Biochemist: The target is TusB, a sulfurtransferase complex subunit from Thalassotalea. Where does our antibody Fv sit on it?

Target sequence: MLHIIRQSPFQQDISHELACLLTSHDEVVLIDDGVYFCQCLHLQLLLDKSKTVYLVQEHAQARGISAAKGTLGITFDELSTLILEANKTLTWQT

Starting design: VH: EVQLQQSGTVLARPGASVKMSCEASGYTFTSFYMHWVKQRPGQGLEWIGAIDTRKGFTSYIQKFKGKAKLTAVTSTTSVYMELSSLTNEDSAVYYCTLDGDGSEEGYWGQGTLVTVSA VL: EIVLTQSPVTLSVTPGDSVSLSCRASRDINNALHWFQQTSHESPRLLIKYASQLVSGIPSRFSGSGSGTDFTLSINSVETEDFGMYFCQQGLDAQWTFGGGTKLEIK

Backbone model:
Amino acid sequence: MLHIIRQSPFQQDISHELACLLTSHDEVVLIDDGVYFCQCLHLQLLLDKSKTVYLVQEHAQARGISAAKGTLGITFDELSTLILEANKTLTWQT
Amino acid sequence: EVQLQQSGTVLARPGASVKMSCEASGYTFTSFYMHWVKQRPGQGLEWIGAIDTRKGFTSYIQKFKGKAKLTAVTSTTSVYMELSSLTNEDSAVYYCTLDGDGSEEGYWGQGTLVTVSA
Amino acid sequence: EIVLTQSPVTLSVTPGDSVSLSCRASRDINNALHWFQQTSHESPRLLIKYASQLVSGIPSRFSGSGSGTDFTLSINSVETEDFGMYFCQQGLDAQWTFGGGTKLEIK
């Protein structure tokens, strides 16, 4: 399953709920305000469960955020590929 | 016991391209990020970028965008780096390394020496 | 960009001496600082991760300390195999940065 995280952990912290659902086969992508997970200690809860955590590089750059260790910054084309290849997606947004 | 085996020394001319390989072996090659690092003679270490070995997604530092191209072949657990439009500034040792994900030993390849000369 | 400044550039010692190497970050990186050793013509070897965690198989004469912006690698009773280059690396960001290195050489 691909988890698409659009909301900031500082606005509503979903990290505990998400960590309970994640398996080692799940993927995570941080987009929009979800890139603020790179400044949150709770990102480690996600990294402990999923070894595949991406972020959209342009969204991080627009917010002045550096990608955190354990994540990989991807392009919009790569995001599109990730979504199209996913069997199931779950979007986390307010 | 993860091992990273890199391809051999390359001698190249300015303007050419070179493609080097890094092959991972061992039971723990489920790590998805392979990093590449440049070291010029007598100088420090410079990060080039990383690749997700399962999806082939890449991230580069700005300096190496358009210079370096990382690709992965999932069937052989191999990653390749191509350097294009070579100049003398590209003469260096290039290392592949895995992100230390919890098995933690910071596995590094032995390095590939690239020498660019007219 | 996080800049790491290592000092001294060169440190000349006799085997048996105890030494400390400094790494200073341009901004707060919490404990996300790793130390590498590189002996002549070899790839870097990870010694210390997260400022103070000794990597398995590394001799206990190596230790690390610090947090925030100031970090120290200590070697208690330097042995002949310890001479070489030492680099710090910040592990806060997905884009790695390295310090310029400290050369530990025999006096």

Structural biologist: Across the strands bearing Tyr54 and Leu72, a neighboring helix, and the loop around Lys69. Binder residues carry H: or L: for heavy or light chain, target residues have no prefix, and numbering runs sequentially along each chain. Every structure and outcome here is a computed prediction about the interface, not a measurement.

Biochemist: What about alanine in place of H:Asp52, with glutamate in place of L:Trp96?

Structural biologist: Predicted affinity is higher, and this becomes the working design. The alanine gives up a hydrogen bond to Tyr54 but still rests against it. Where tryptophan had no stable contact, glutamate forms a salt bridge with Lys69. That pairing plausibly helps, though neither edit appears alone.

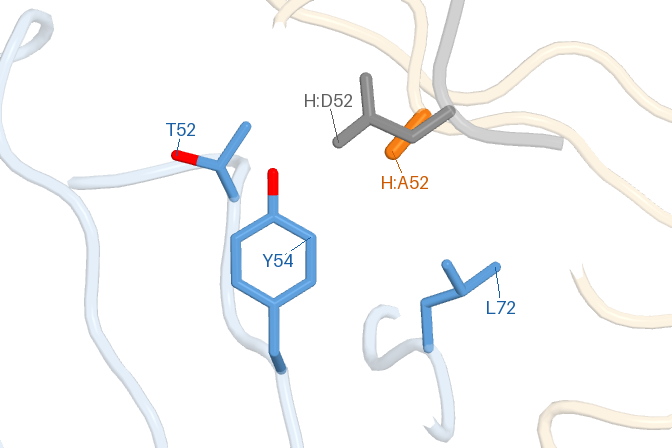
Alanine in place of H:Asp52 near Tyr54, with the old side chain gray, the new one orange and target residues blue. In every panel, a dashed line is a polar contact in that particular model; the text follows the consensus of the predictions, so the two can differ.

Biochemist: And lysine in place of H:Arg54, with leucine in place of L:Ala94?

Structural biologist: Computed binding hardly moves, so neither is kept. Leucine preserves the backbone hydrogen bond to Ala67 and reaches Thr71 and Leu72, while lysine loses arginine's bond to the His25 backbone. Gains and losses may cancel.

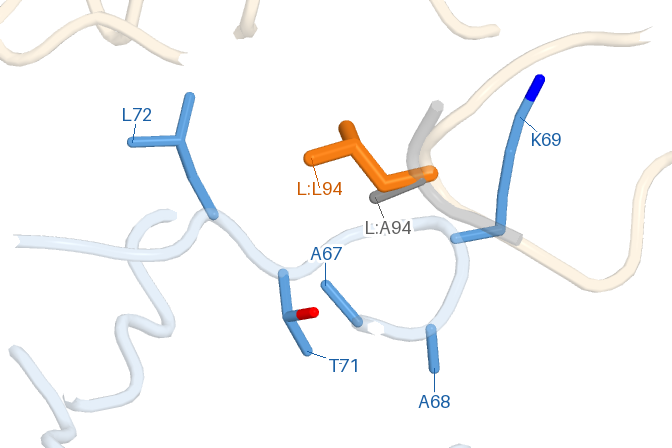
Leucine in place of L:Ala94, beside Ala67, Thr71 and Leu72.

Biochemist: How does lysine in place of H:Tyr33 fare, with phenylalanine in place of L:Ala94?

Structural biologist: This candidate is far less likely to bind, by the model, and is dropped. Tyrosine lay against Gly70, Thr71 and Leu72 and hydrogen-bonded to the target backbone. No reliable pose emerges now, so a charge on that uncharged patch, or crowding by phenylalanine, is only a guess.

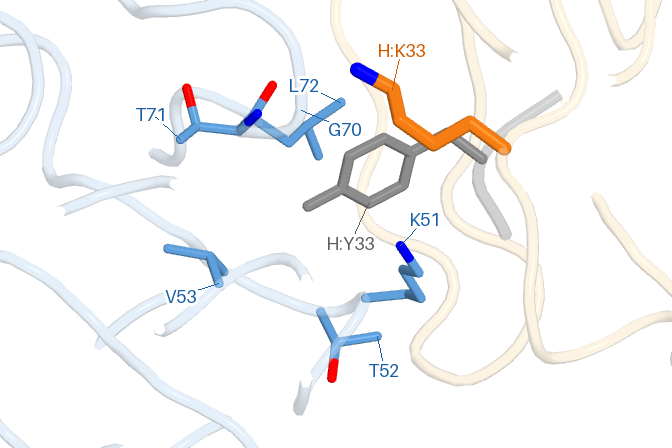
Lysine in place of H:Tyr33, laid onto the working design's pose near Val53, Gly70 and Leu72.

Biochemist: Methionine in place of H:Ala50, and glutamine in place of L:Ala94?

Structural biologist: The modelled interaction is about as strong, and the working design stands. Methionine presses on Leu72, which alanine only grazed, but H:Ser59 loses its contact there. Glutamine adds a hydrogen bond to the Gly73 backbone without evident net benefit.

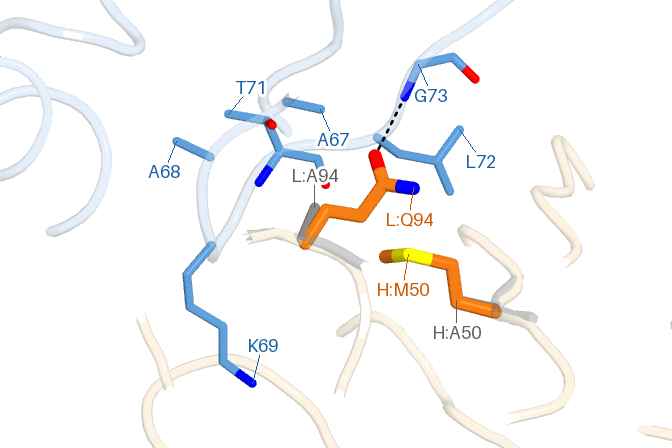
Glutamine in place of L:Ala94 and methionine in place of H:Ala50, near Ala67, Leu72 and Gly73.

Biochemist: What follows from glycine in place of H:Asp99 and serine in place of L:Asp93?

Structural biologist: Predicted affinity holds level, and the edits are set aside. Glycine removes one salt bridge to Lys69, but H:Asp101 finds another with Lys51, perhaps compensating. Serine, like the aspartate, only brushes the target loop.

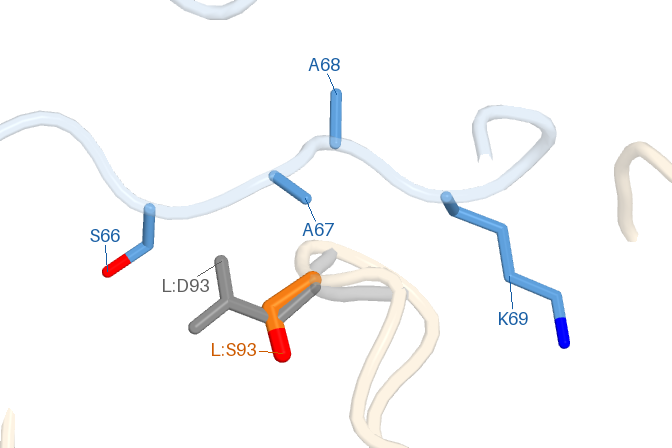
Serine in place of L:Asp93, beside the loop from Ser66 to Lys69.

Biochemist: Suppose glycine in place of H:Asp99 comes with threonine in place of H:Lys55?

Structural biologist: Computed binding goes down sharply, with no trustworthy pose, so we discard it. Both original residues made salt bridges. Since the glycine was tolerated before, I suspect the loss of lysine's pairing with Glu27, or of both bridges together.

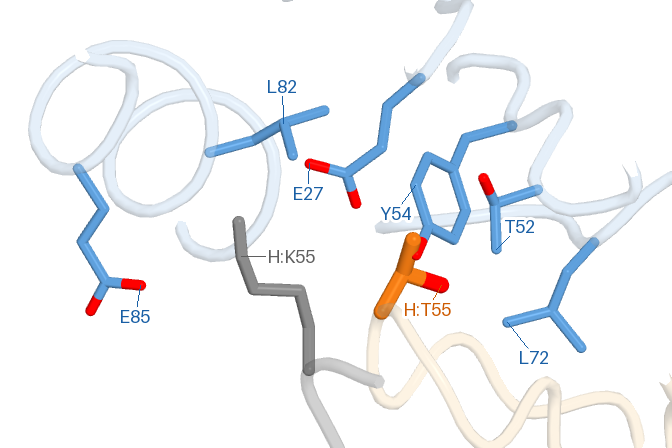
Threonine in place of H:Lys55, laid onto the working design's pose near Glu27, Leu82 and Glu85.

Biochemist: Alanine in place of H:Ser31, plus glycine in place of H:Asp101?

Structural biologist: The prediction is essentially unchanged, as is the working design. Both original residues merely skim Lys51, so there seems little to lose. Alanine still skims it, and glycine makes no lasting contact.

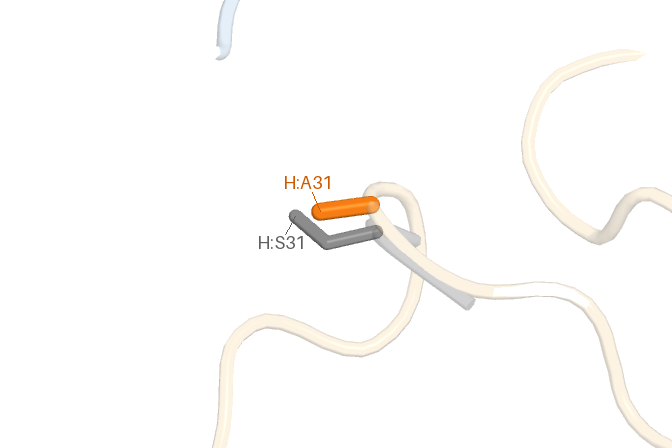
Alanine in place of H:Ser31, with no target residue close enough to draw.

Biochemist: How about tyrosine in place of L:Leu92 and glutamate in place of L:Asp93?

Structural biologist: The pair is computed to be neutral and isn't retained. L:92 bonds to Lys69 backbone to backbone, which tyrosine does just as leucine did. The longer glutamate gains a hydrogen bond to Ser66, apparently worth little.

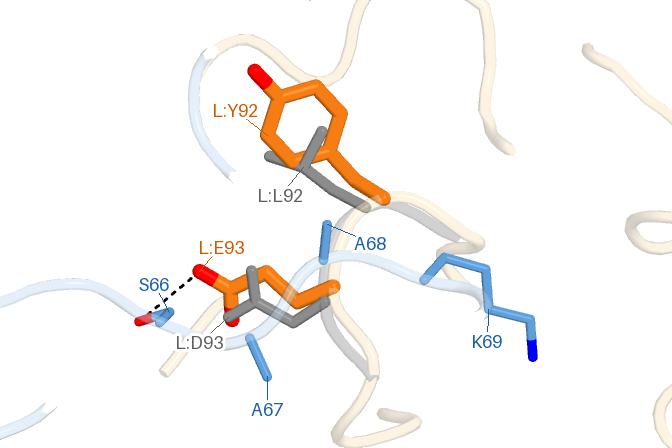
Glutamate in place of L:Asp93 and tyrosine in place of L:Leu92, near Ser66 and Lys69.

Biochemist: And alanine in place of L:Gly91, with glycine in place of L:Asp93?

Structural biologist: The modelled interaction gets weaker, so both are left behind. These positions make only glancing contacts before and after, but L:Glu96 loses its salt bridge to Lys69. Moving a glycine may reshape the loop, and a new bridge from H:Asp101 to Lys51 doesn't appear to make up for it.

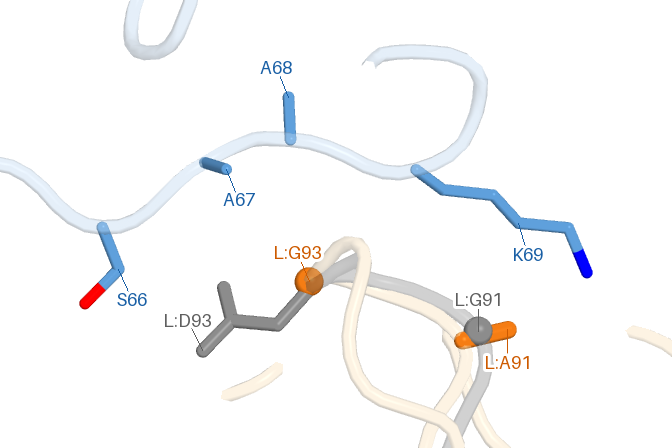
Glycine in place of L:Asp93 and alanine in place of L:Gly91, near Ala67, Ala68 and Lys69.

Biochemist: What of threonine in place of H:Tyr33, with arginine in place of L:Leu92?

Structural biologist: It is about as likely to bind, by the model, and we keep the working design. Arginine maintains the backbone bond to Lys69. Threonine sheds tyrosine's hydrogen bonds and scarcely reaches Leu72, suggesting the ring is dispensable.

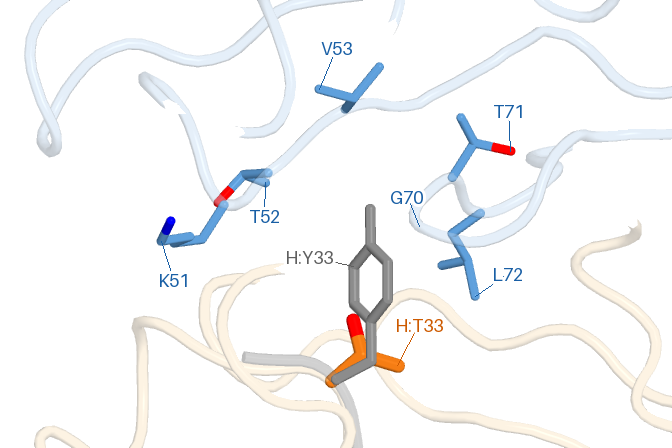
Threonine in place of H:Tyr33, near Val53, Gly70, Thr71 and Leu72.

Biochemist: Leucine in place of H:Tyr33, together with methionine in place of H:Glu105?

Structural biologist: Computed binding goes up, and both edits join the working design. Leucine also forgoes the hydrogen bonds, but makes a hydrophobic contact with Leu72. Methionine just brushes Lys69, where glutamate had no firm contact, while H:Ser103 and L:Glu96 close in on that lysine. Either edit could be responsible.

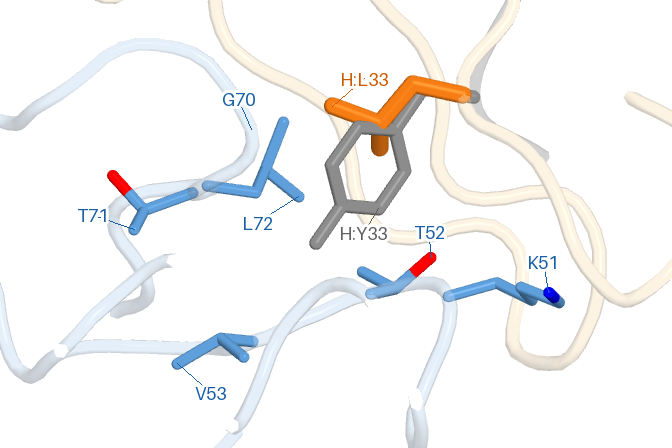
Leucine in place of H:Tyr33, near Thr71 and Leu72.

Biochemist: What happens with tryptophan in place of H:Arg54 and asparagine in place of H:Lys55?

Structural biologist: That is computed to be strongly unfavorable, and is rejected. Both newcomers hydrogen-bond to Tyr54, and tryptophan also bonds to Glu27, which arginine lay against. However, lysine's salt bridge to Glu27 and its packing against Leu82 and Glu85 disappear. Neutral hydrogen bonds may be poor substitutes for positive charge beside these glutamates.

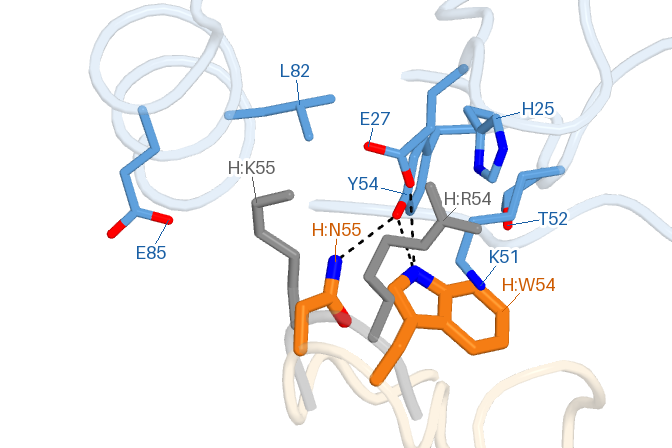
Tryptophan in place of H:Arg54 and asparagine in place of H:Lys55, near Glu27, Tyr54 and Glu85.

Biochemist: Isoleucine in place of H:Leu33, and proline in place of H:Asp101?

Structural biologist: The modelled interaction gets stronger, making this the working design. Isoleucine trades contact with Leu72 for Thr71 and forms a backbone hydrogen bond with Lys51. H:Tyr27 settles against Lys51, and H:Phe29 against Ser24 and Lys49, suggesting that the first heavy-chain loop repositions. Proline, like aspartate, has no steady contact, though it could act by stiffening its own loop.

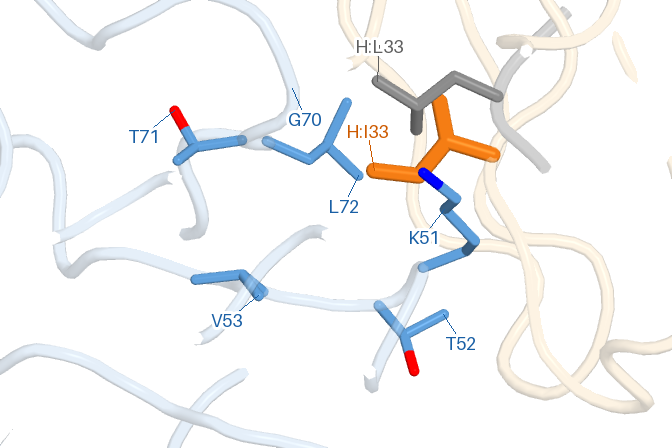
Isoleucine in place of H:Leu33, near Lys51, Thr71 and Leu72.

Biochemist: And leucine in place of H:Ser103, with methionine in place of L:Arg27?

Structural biologist: Predicted affinity is lower, so we pass over it. Leucine lies against Leu47, Lys69 and Gly70, but loses serine's hydrogen bonds to Gln44 and Lys69. H:Ser31 also loses its bonds to Glu27 and Thr52. Neither residue at L:27 engages the target, making leucine the likelier cause.

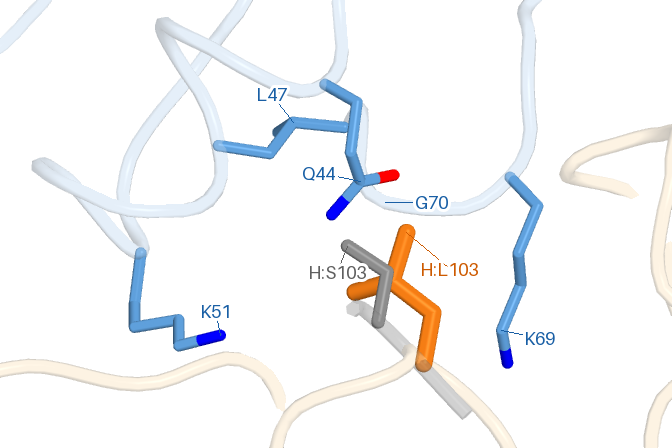
Leucine in place of H:Ser103, near Gln44, Leu47 and Lys69.

Biochemist: What about histidine in place of H:Phe57, with tyrosine in place of L:Arg27?

Structural biologist: Computed binding goes down steeply, no dependable pose remains, and the candidate is dropped. Phenylalanine nestled among Tyr54, Ile74, Glu78, Thr81 and Leu82. A smaller, more polar ring probably suits that largely hydrophobic patch poorly, though the light-chain edit can't be excluded.

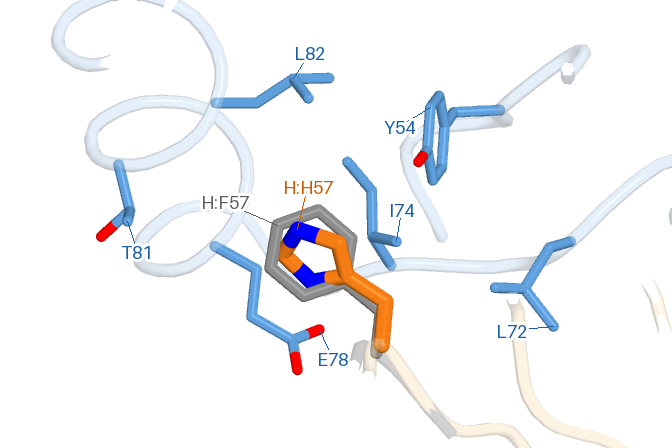
Histidine in place of H:Phe57, laid onto the working design's pose near Tyr54, Ile74 and Leu82.

Biochemist: Which design comes out best overall?

Structural biologist: The one carrying H:Ile33, H:Ala52, H:Pro101, H:Met105 and L:Glu96. Its predicted affinity is far higher than the starting design's, and its interface is modelled with confidence.

Final design: VH: EVQLQQSGTVLARPGASVKMSCEASGYTFTSFIMHWVKQRPGQGLEWIGAIATRKGFTSYIQKFKGKAKLTAVTSTTSVYMELSSLTNEDSAVYYCTLDGPGSEMGYWGQGTLVTVSA VL: EIVLTQSPVTLSVTPGDSVSLSCRASRDINNALHWFQQTSHESPRLLIKYASQLVSGIPSRFSGSGSGTDFTLSINSVETEDFGMYFCQQGLDAQETFGGGTKLEIK

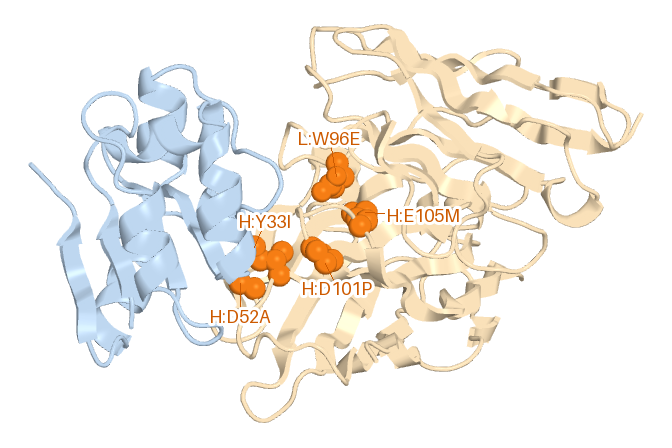
The whole final complex, with the target pale blue, the binder pale orange and side chains that differ from the start as orange spheres.

Biochemist: So what does this target want from a binder?

Structural biologist: Edits came in pairs, so single positions are inferences. The predictions favor a hydrophobic ring at H:57 against Tyr54, Ile74 and Leu82, lysine at H:55 opposite Glu27, and glutamate at L:96 opposite Lys69. They also favor a branched hydrophobic residue at H:33, alanine at H:52, and a small polar side chain at H:103 for Gln44. L:92 and L:94 hold the target loop through their backbones and accept several side chains, though added contacts there or at L:93 bring no evident gain. The predictions argue against neutralizing H:55, making H:57 more polar, or enlarging H:103, and more tentatively against lysine at H:33, phenylalanine at L:94, or loop changes that pull L:Glu96 away from Lys69.